# Mutating an antibody Fv against a DUF4406 domain-containing protein

Target, a DUF4406 domain-containing protein: MKKLFISQPMRGKSDEQIIAERRTAIQTAMHYLNEDVEVIDSFFKAAPHDAKPLWFLGKSLELLSTADVVYFADGWQDYRGCKIEHDCAEAYGIKIL

Starting Fv, numbered sequentially along each chain: VH: EVQLVESGGGLVQPGGSLRLSCAASGFTFRDYDMHWVRQAPGKGLEWVGLIDTSNGNTIYDPKFQDRATISADNSKNTAYLQMNSLRAEDTAVYYCARFSDSDRDYWGQGTLVTVSS VL: DIQMTQSPSSLSASVGDRVTITCRASRDIYKELNWYQQKPGKAPKVLIYYADKLIEGVPSRFSGSGSGTDYTLTISSLQPEDFATYYCLQSFVDPYTFGQGTKVEIK

In silico complex, binder last:
Amino acid sequence: MKKLFISQPMRGKSDEQIIAERRTAIQTAMHYLNEDVEVIDSFFKAAPHDAKPLWFLGKSLELLSTADVVYFADGWQDYRGCKIEHDCAEAYGIKIL
Amino acid sequence: EVQLVESGGGLVQPGGSLRLSCAASGFTFRDYDMHWVRQAPGKGLEWVGLIDTSNGNTIYDPKFQDRATISADNSKNTAYLQMNSLRAEDTAVYYCARFSDSDRDYWGQGTLVTVSS
Amino acid sequence: DIQMTQSPSSLSASVGDRVTITCRASRDIYKELNWYQQKPGKAPKVLIYYADKLIEGVPSRFSGSGSGTDYTLTISSLQPEDFATYYCLQSFVDPYTFGQGTKVEIK
């Protein structure tokens, strides 16, 4: 099954916004691929107590490396982590939706 | 506080028509889709359709598309369900609802439509 | 359209029992599944959204789980006020579709 990575800034967003953006990302990927997709889970429960932002970005890039397609939710251009993920997707040839 | 109140139910003969109203208060009406759901006596819940109050676009379950019309009047904070060509199987309590992905839903108390000869 | 198959259609249980209700979707709904409680003569009340998130004010004995096509509502210790009919709803694609309901009755 094709894998979808969603680059989604979450600060300041309600659960409703986050869920709706994920729905849009999934439906966009399904339309493009003409098949159901597996969403790569990027929620981290087991982060070290004192994990720095770079640690989280590193884990996100590991997950991105397994993706067939990537979706960038609205507002991603305002977030350093999302911009780095976008640069990596472009540089390493992961399809950006 | 969010409140939805349905009205317009009653007894109707087969082949007849009915217009149901859903008066909304306590929230910005045009920010939310308004949904209609029905429940026949002793049966489960059945989604009828929705209206996007911001633009007037509607979506229906295909089984109702030929004979249901959902509309809204944003100046009155009211959604409507028009049902035509009613049959006995349309006997149900009709609810309007404001669904949310992250907060409680709000439902009216329902209005009973009885289709009987 | 997405078909929601809910099971069982009814069950009998005693206060204090653990109750499990399942819904199966005809295709992946990506956790966009809500659980509702309905008492006779009343409108449904949402308990859980997005498969596993508890609505504020709902008792913690209610929990949801699942992903893909298979979803579960669990009541860890049934209370007298929990005797009701329960429905799942998928909201991933239009039309929204409910499961047929599970009536939880006193044993």

All structures and binding outcomes here are computed predictions, not assay results.

## VL D94K

VL D94K is worth a look, because it is predicted to impair binding severely. VL D94, in CDR-L3, has no lasting contact with the target, yet reversing its charge leaves an Fv that cannot be placed with confidence. The contacts do not explain this, and the starting design remains the parent.

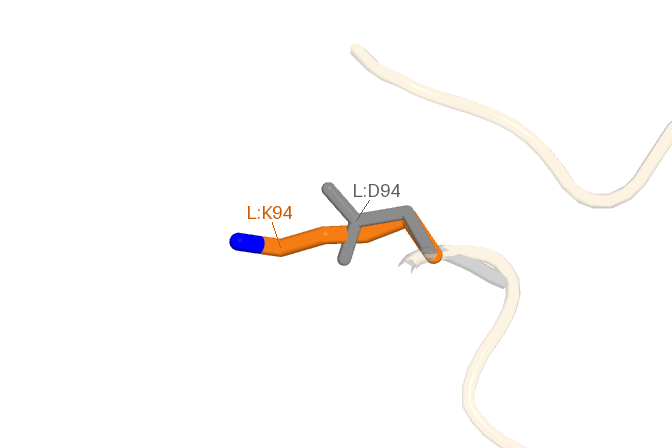
VL D94K overlaid on the parent's pose, with the old side chain gray, the new one orange, and no target residue (otherwise blue) near enough to draw. Dashes in these pictures mark polar contacts in a single prediction; the discussion ignores those that don't recur across predictions.

## VL Y30D

Consider VL Y30D, which is expected to worsen binding greatly. The CDR-L1 tyrosine rests against target I26 and V39 and hydrogen-bonds to the backbone of target V37. Aspartate is short and charged, so it probably can neither cover that hydrophobic patch nor reach the backbone. No reliable binding mode emerges, and the tyrosine stays.

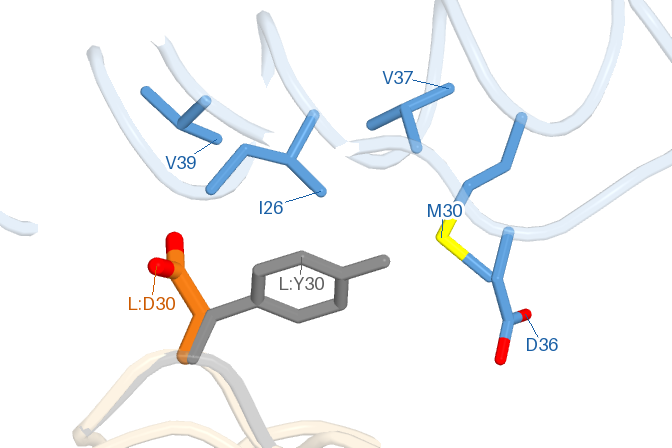
VL Y30D overlaid on the parent's pose, near target I26, V37 and V39.

## VH D101F/VL D94K

Here VH D101F/VL D94K raises predicted binding. VH D101, in CDR-H3, lies against target E16 and I19 and forms a salt bridge with target R23. The phenylalanine gives up that bridge and only grazes I19, while VL position 94 stays clear of the target as either residue.

These contacts offer no clear reason for a gain, though removing a negative charge beside target E16 may help. VL D94K alone fares badly, which points toward VH D101F, but the phenylalanine is never tested alone and the two may depend on each other. Both are carried into the new parent.

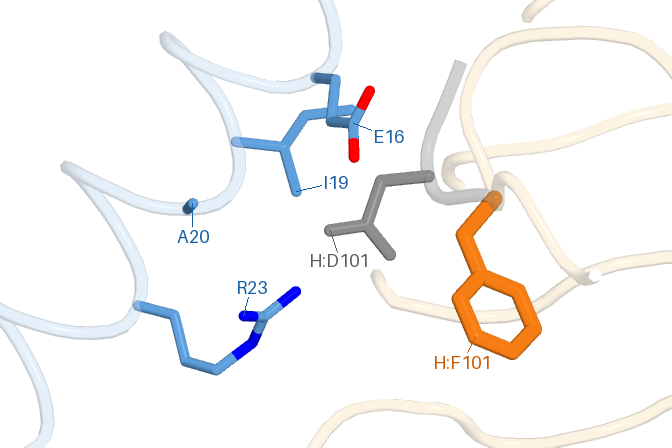
VH D101F with target E16, I19, A20 and R23.

## VL Y30R

When VL Y30R is introduced, the modelled complex is much weaker. The parent's tyrosine touches target I26, V37 and V39 and bonds to the V37 backbone, whereas the arginine candidate has no dependable placement. Arginine has length and hydrogen-bond donors, but a flexible, charged chain is probably a poor substitute for a rigid ring on this nonpolar surface. The parent is unchanged.

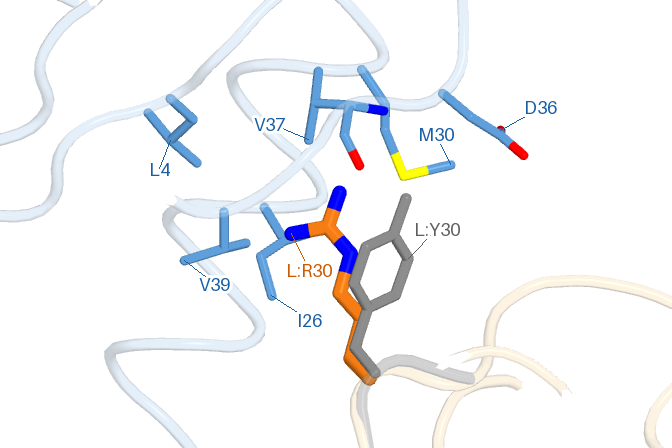
VL Y30R overlaid on the parent's pose, near target I26, D36, V37 and V39.

## VL E32R/S91A

The VL E32R/S91A variant is predicted to bind far less strongly. VL E32, in CDR-L1, sits against target I19 and R23 and forms a salt bridge with R23, which VL S91 in CDR-L3 only brushes. Replacing the glutamate with arginine would turn attraction into repulsion, a likely reason that the candidate has no trustworthy pose. The alanine's share cannot be separated out, and neither mutation is kept.

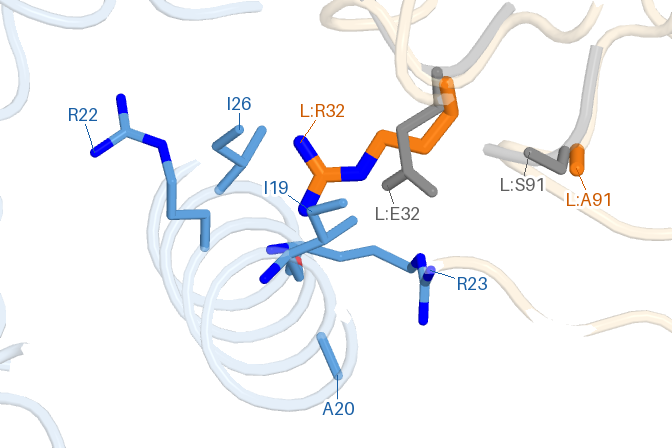
VL E32R/S91A overlaid on the parent's pose, near target I19, R22 and R23.

## VL Y30D on the VH D101F/VL D94K parent

VL Y30D merits a second look, because on this parent it is again predicted to impair binding severely. The tyrosine's contacts with target I26, V37 and V39, including the backbone hydrogen bond, give way to an uncertain pose. The mutations acquired elsewhere apparently cannot make up for losing this ring, so it stays.

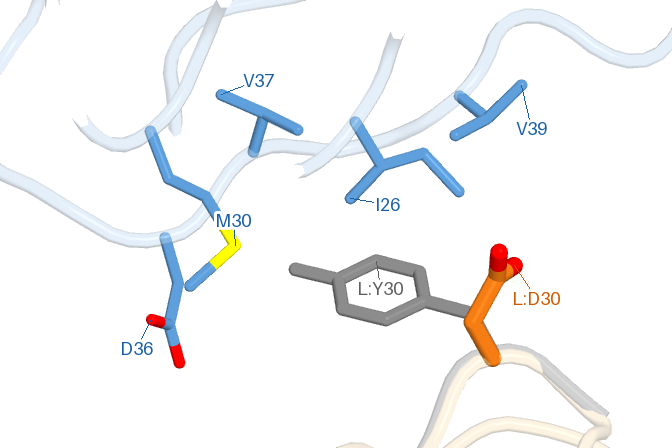
VL Y30D overlaid on this parent's pose, near target I26, V37 and V39.

## VH N55D

Consider VH N55D, which is expected to leave binding about where it is. Neither asparagine nor aspartate at this CDR-H2 position engages the target consistently. A residue of similar size away from the interface plausibly has little to disturb, even with an added charge. The mutation is not adopted.

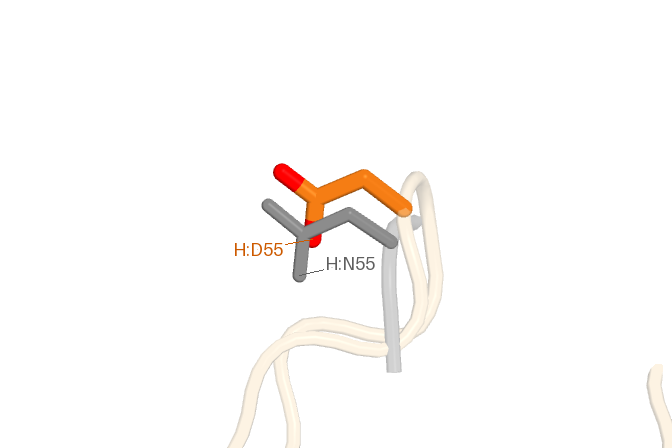
VH N55D, with no target residue close enough to draw.

## VL Y96W

Here VL Y96W raises predicted binding. This CDR-L3 position makes no persistent target contact before or after, but a hydrogen bond appears elsewhere, between VH S100 and target E16. Position 96 typically lies near the junction of VL and VH, so the larger ring may nudge CDR-H3 into a better position, although that link is only an inference. The candidate becomes the parent.

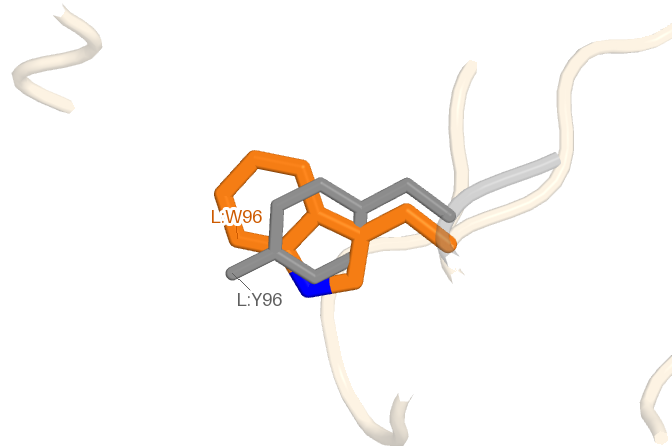
VL Y96W, with no target residue close enough to draw.

## VL E32V

When VL E32V is introduced, the predicted complex is far weaker and its geometry becomes uncertain. Valine might suit the glutamate's hydrophobic neighbor, target I19, but it cannot form the salt bridge with target R23. This single mutation shows that the position matters on its own, most likely through that charge pair. The glutamate is retained.

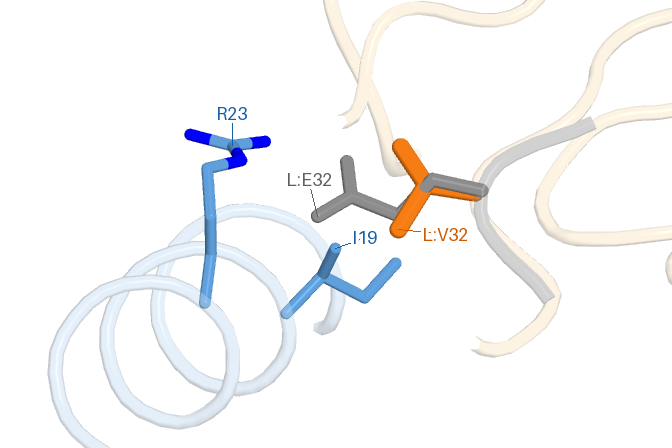
VL E32V overlaid on the parent's pose, near target I19 and R23.

## VL S91H

The VL S91H variant is expected to bind less strongly. Serine lightly touches target R23, and histidine makes only glancing contact with both R23 and target I19. The ring thus adds bulk without gaining a firm interaction, and it may crowd the nearby salt bridge made by VL E32. The parent keeps its serine.

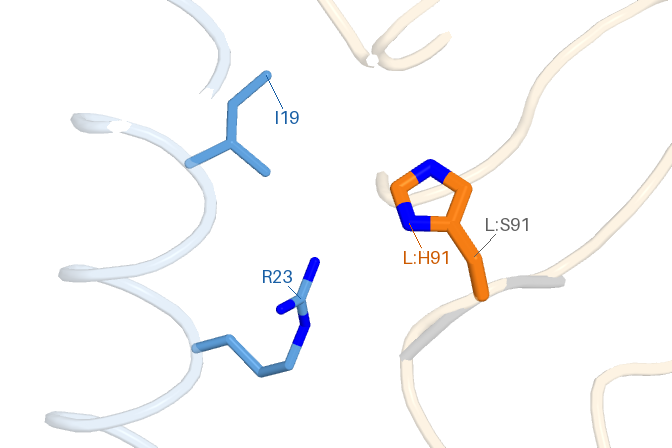
VL S91H with target I19 and R23.

## VL R27I

VL R27I is worth a look, because it is predicted to impair binding. In the current parent, this CDR-L1 arginine forms a salt bridge with D36 in a target loop. Isoleucine is shorter and uncharged, and it makes no regular contact with the target. Losing the charge pair plausibly accounts for the decline, so the arginine remains.

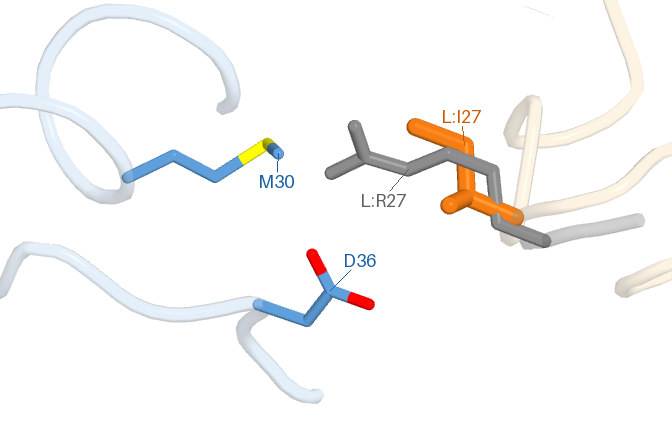
VL R27I with target M30 and D36.

## VL Y49L

Consider VL Y49L, which is expected to worsen binding sharply. Although it is a framework residue, VL Y49 lies against target D15 and I19 and hydrogen-bonds to D15. Leucine keeps some hydrophobic character but lacks both the flat ring and the hydroxyl, which may be why the candidate has no convincing placement. The mutation is dropped.

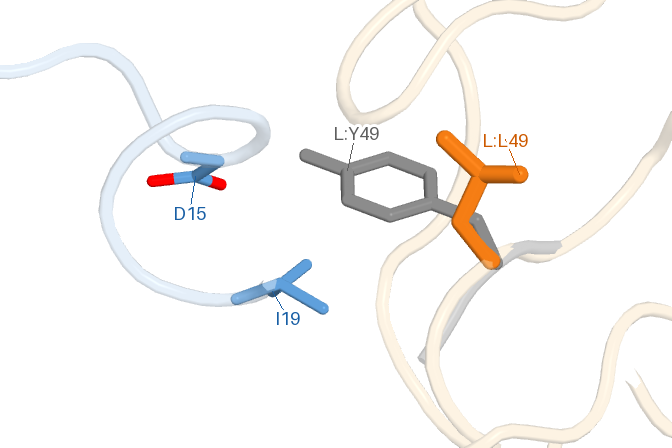
VL Y49L overlaid on the parent's pose, near target D15 and I19.

## VL Y30L

Here VL Y30L lowers predicted binding greatly, leaving the pose in doubt. Leucine is chemically suited to target I26 and V39, but its side chain cannot replace the tyrosine's hydrogen bond to the target V37 backbone. Since aspartate, arginine and leucine all fare badly, the site seems to need more than polarity or hydrophobicity alone. The tyrosine, which offers a ring and a hydroxyl together, stays.

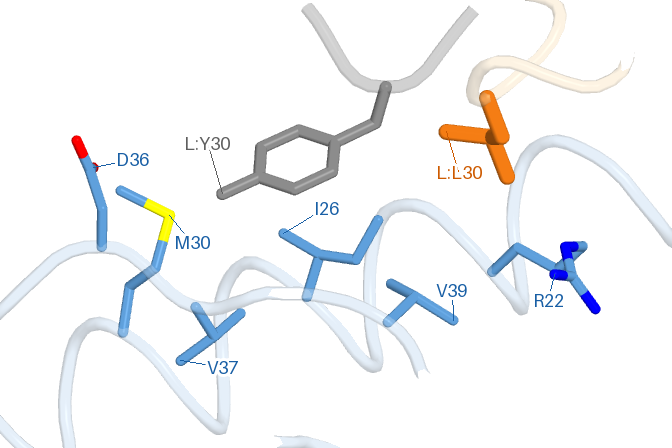
VL Y30L with target I26, V37 and V39.

## VH S102K/VL F92Y

When VH S102K/VL F92Y is introduced, the modelled complex is much weaker. VH S102, in CDR-H3, nestles against target D15 and E16 and hydrogen-bonds to the E16 backbone. VL F92, in CDR-L3, spreads over target R23, I26, Q27 and M30, and its own backbone bonds to Q27.

Lysine would complement the acidic residues but may be too long for the serine's spot, while tyrosine could push a hydroxyl into a snug, partly hydrophobic site. With no reliable pose and neither mutation tested alone, the cause stays open. Both are set aside.

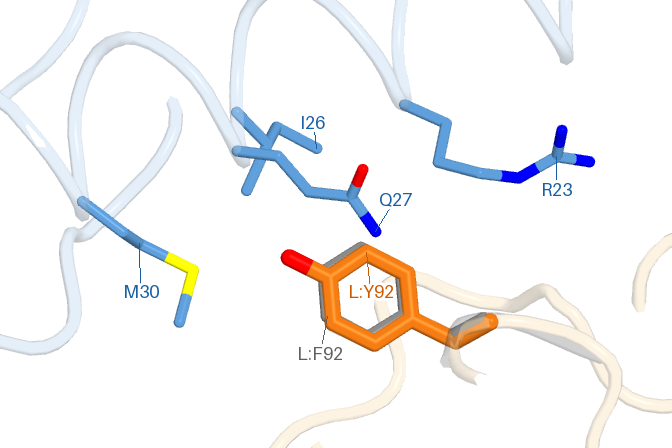
VL F92Y overlaid on the parent's pose, near target R23, I26, Q27 and M30.

## VL V93Y

The VL V93Y variant is predicted to bind more strongly. The CDR-L3 valine has no consistent target contact, whereas the longer tyrosine reaches target M30. Aromatic rings sit well against methionine's polarizable side chain, and this gain seems to outweigh the accompanying loss of the hydrogen bond between the VL F92 backbone and target Q27. This candidate is the new parent.

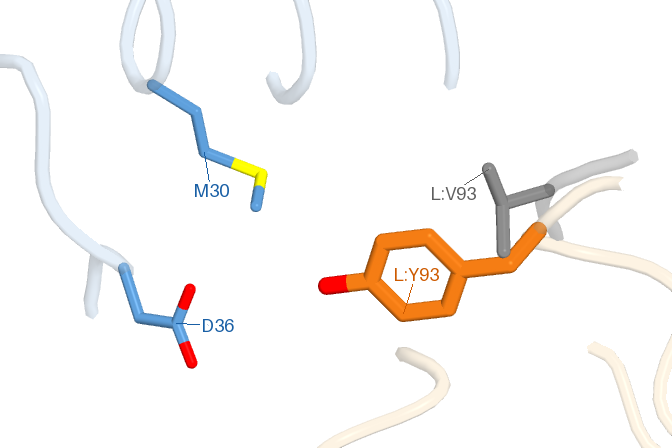
VL V93Y with target M30 and D36.

## VH F99Y/VL Y93G

VH F99Y/VL Y93G is worth a look, because it is predicted to impair binding severely. VH F99, in CDR-H3, only skims target E16, while VL Y93 rests on target M30. Glycine removes that ring and may loosen CDR-L3, and the added hydroxyl in VH could disturb CDR-H3. The candidate cannot be positioned reliably, and either mutation could be responsible. The parent stands.

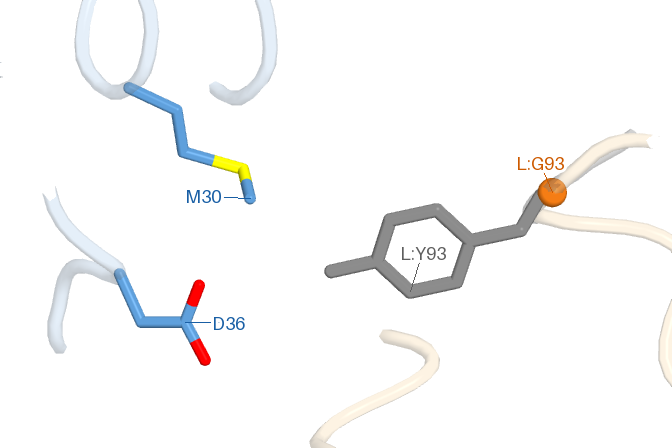
VL Y93G overlaid on the parent's pose, near target M30 and D36.

## VL E32D/F92Q

Consider VL E32D/F92Q, which is expected to worsen binding greatly. Aspartate keeps the charge of VL E32 but is shorter, so it may struggle to maintain the salt bridge with target R23 and the contact with target I19. Glutamine removes the aromatic face that VL F92 presents to target R23, I26, Q27 and M30. No credible pose results, the two effects cannot be told apart, and neither mutation is kept.

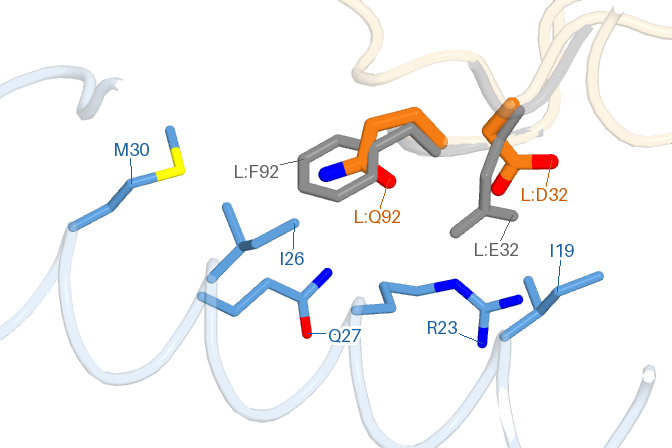
VL E32D/F92Q overlaid on the parent's pose, near target I19, R23, I26, Q27 and M30.

## The best design

The best design carries VH D101F and VL V93Y/D94K/Y96W. It is predicted to bind far better than the starting Fv, with moderate confidence in the modelled interface.

Its sequence: VH: EVQLVESGGGLVQPGGSLRLSCAASGFTFRDYDMHWVRQAPGKGLEWVGLIDTSNGNTIYDPKFQDRATISADNSKNTAYLQMNSLRAEDTAVYYCARFSFSDRDYWGQGTLVTVSS VL: DIQMTQSPSSLSASVGDRVTITCRASRDIYKELNWYQQKPGKAPKVLIYYADKLIEGVPSRFSGSGSGTDYTLTISSLQPEDFATYYCLQSFYKPWTFGQGTKVEIK

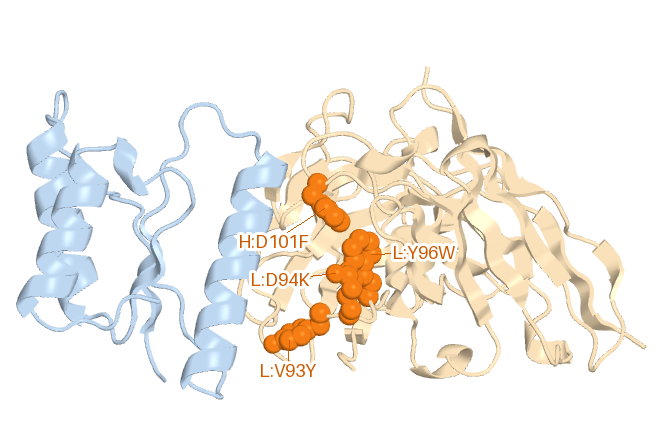
The whole final complex, with the target pale blue, the Fv pale orange, and the side chains that differ from the start as orange spheres.

## What this target wants from a binder

The predictions favor aromatic side chains along the target's helical surface from D15 to M30 and the adjacent loop, supplied mostly by VL. The clearest preferences are tyrosine at VL 30, covering target I26 and V39 while bonding to the V37 backbone, and tyrosine at VL 49, meeting target D15 and I19. Tyrosine at VL 93 adds contact with target M30. VL F92 covers target R23, I26, Q27 and M30, and VL Y50 lies on target I19, though the former is changed only in pairs and the latter not at all.

They also favor complementary charges: glutamate at VL 32 for target R23, and arginine at VL 27 for target D36. In CDR-H3, the small polar VH S100 and S102 meet the acidic patch at target D15 and E16. Tryptophan at VL 96 appears to help indirectly, and VH F101 and VL K94 are supported only as a pair.

The predictions argue against non-aromatic replacements at VL 30 and 49, removing the charge at VL 27 or 32, enlarging VL S91 to histidine, and introducing VL D94K alone into the starting Fv.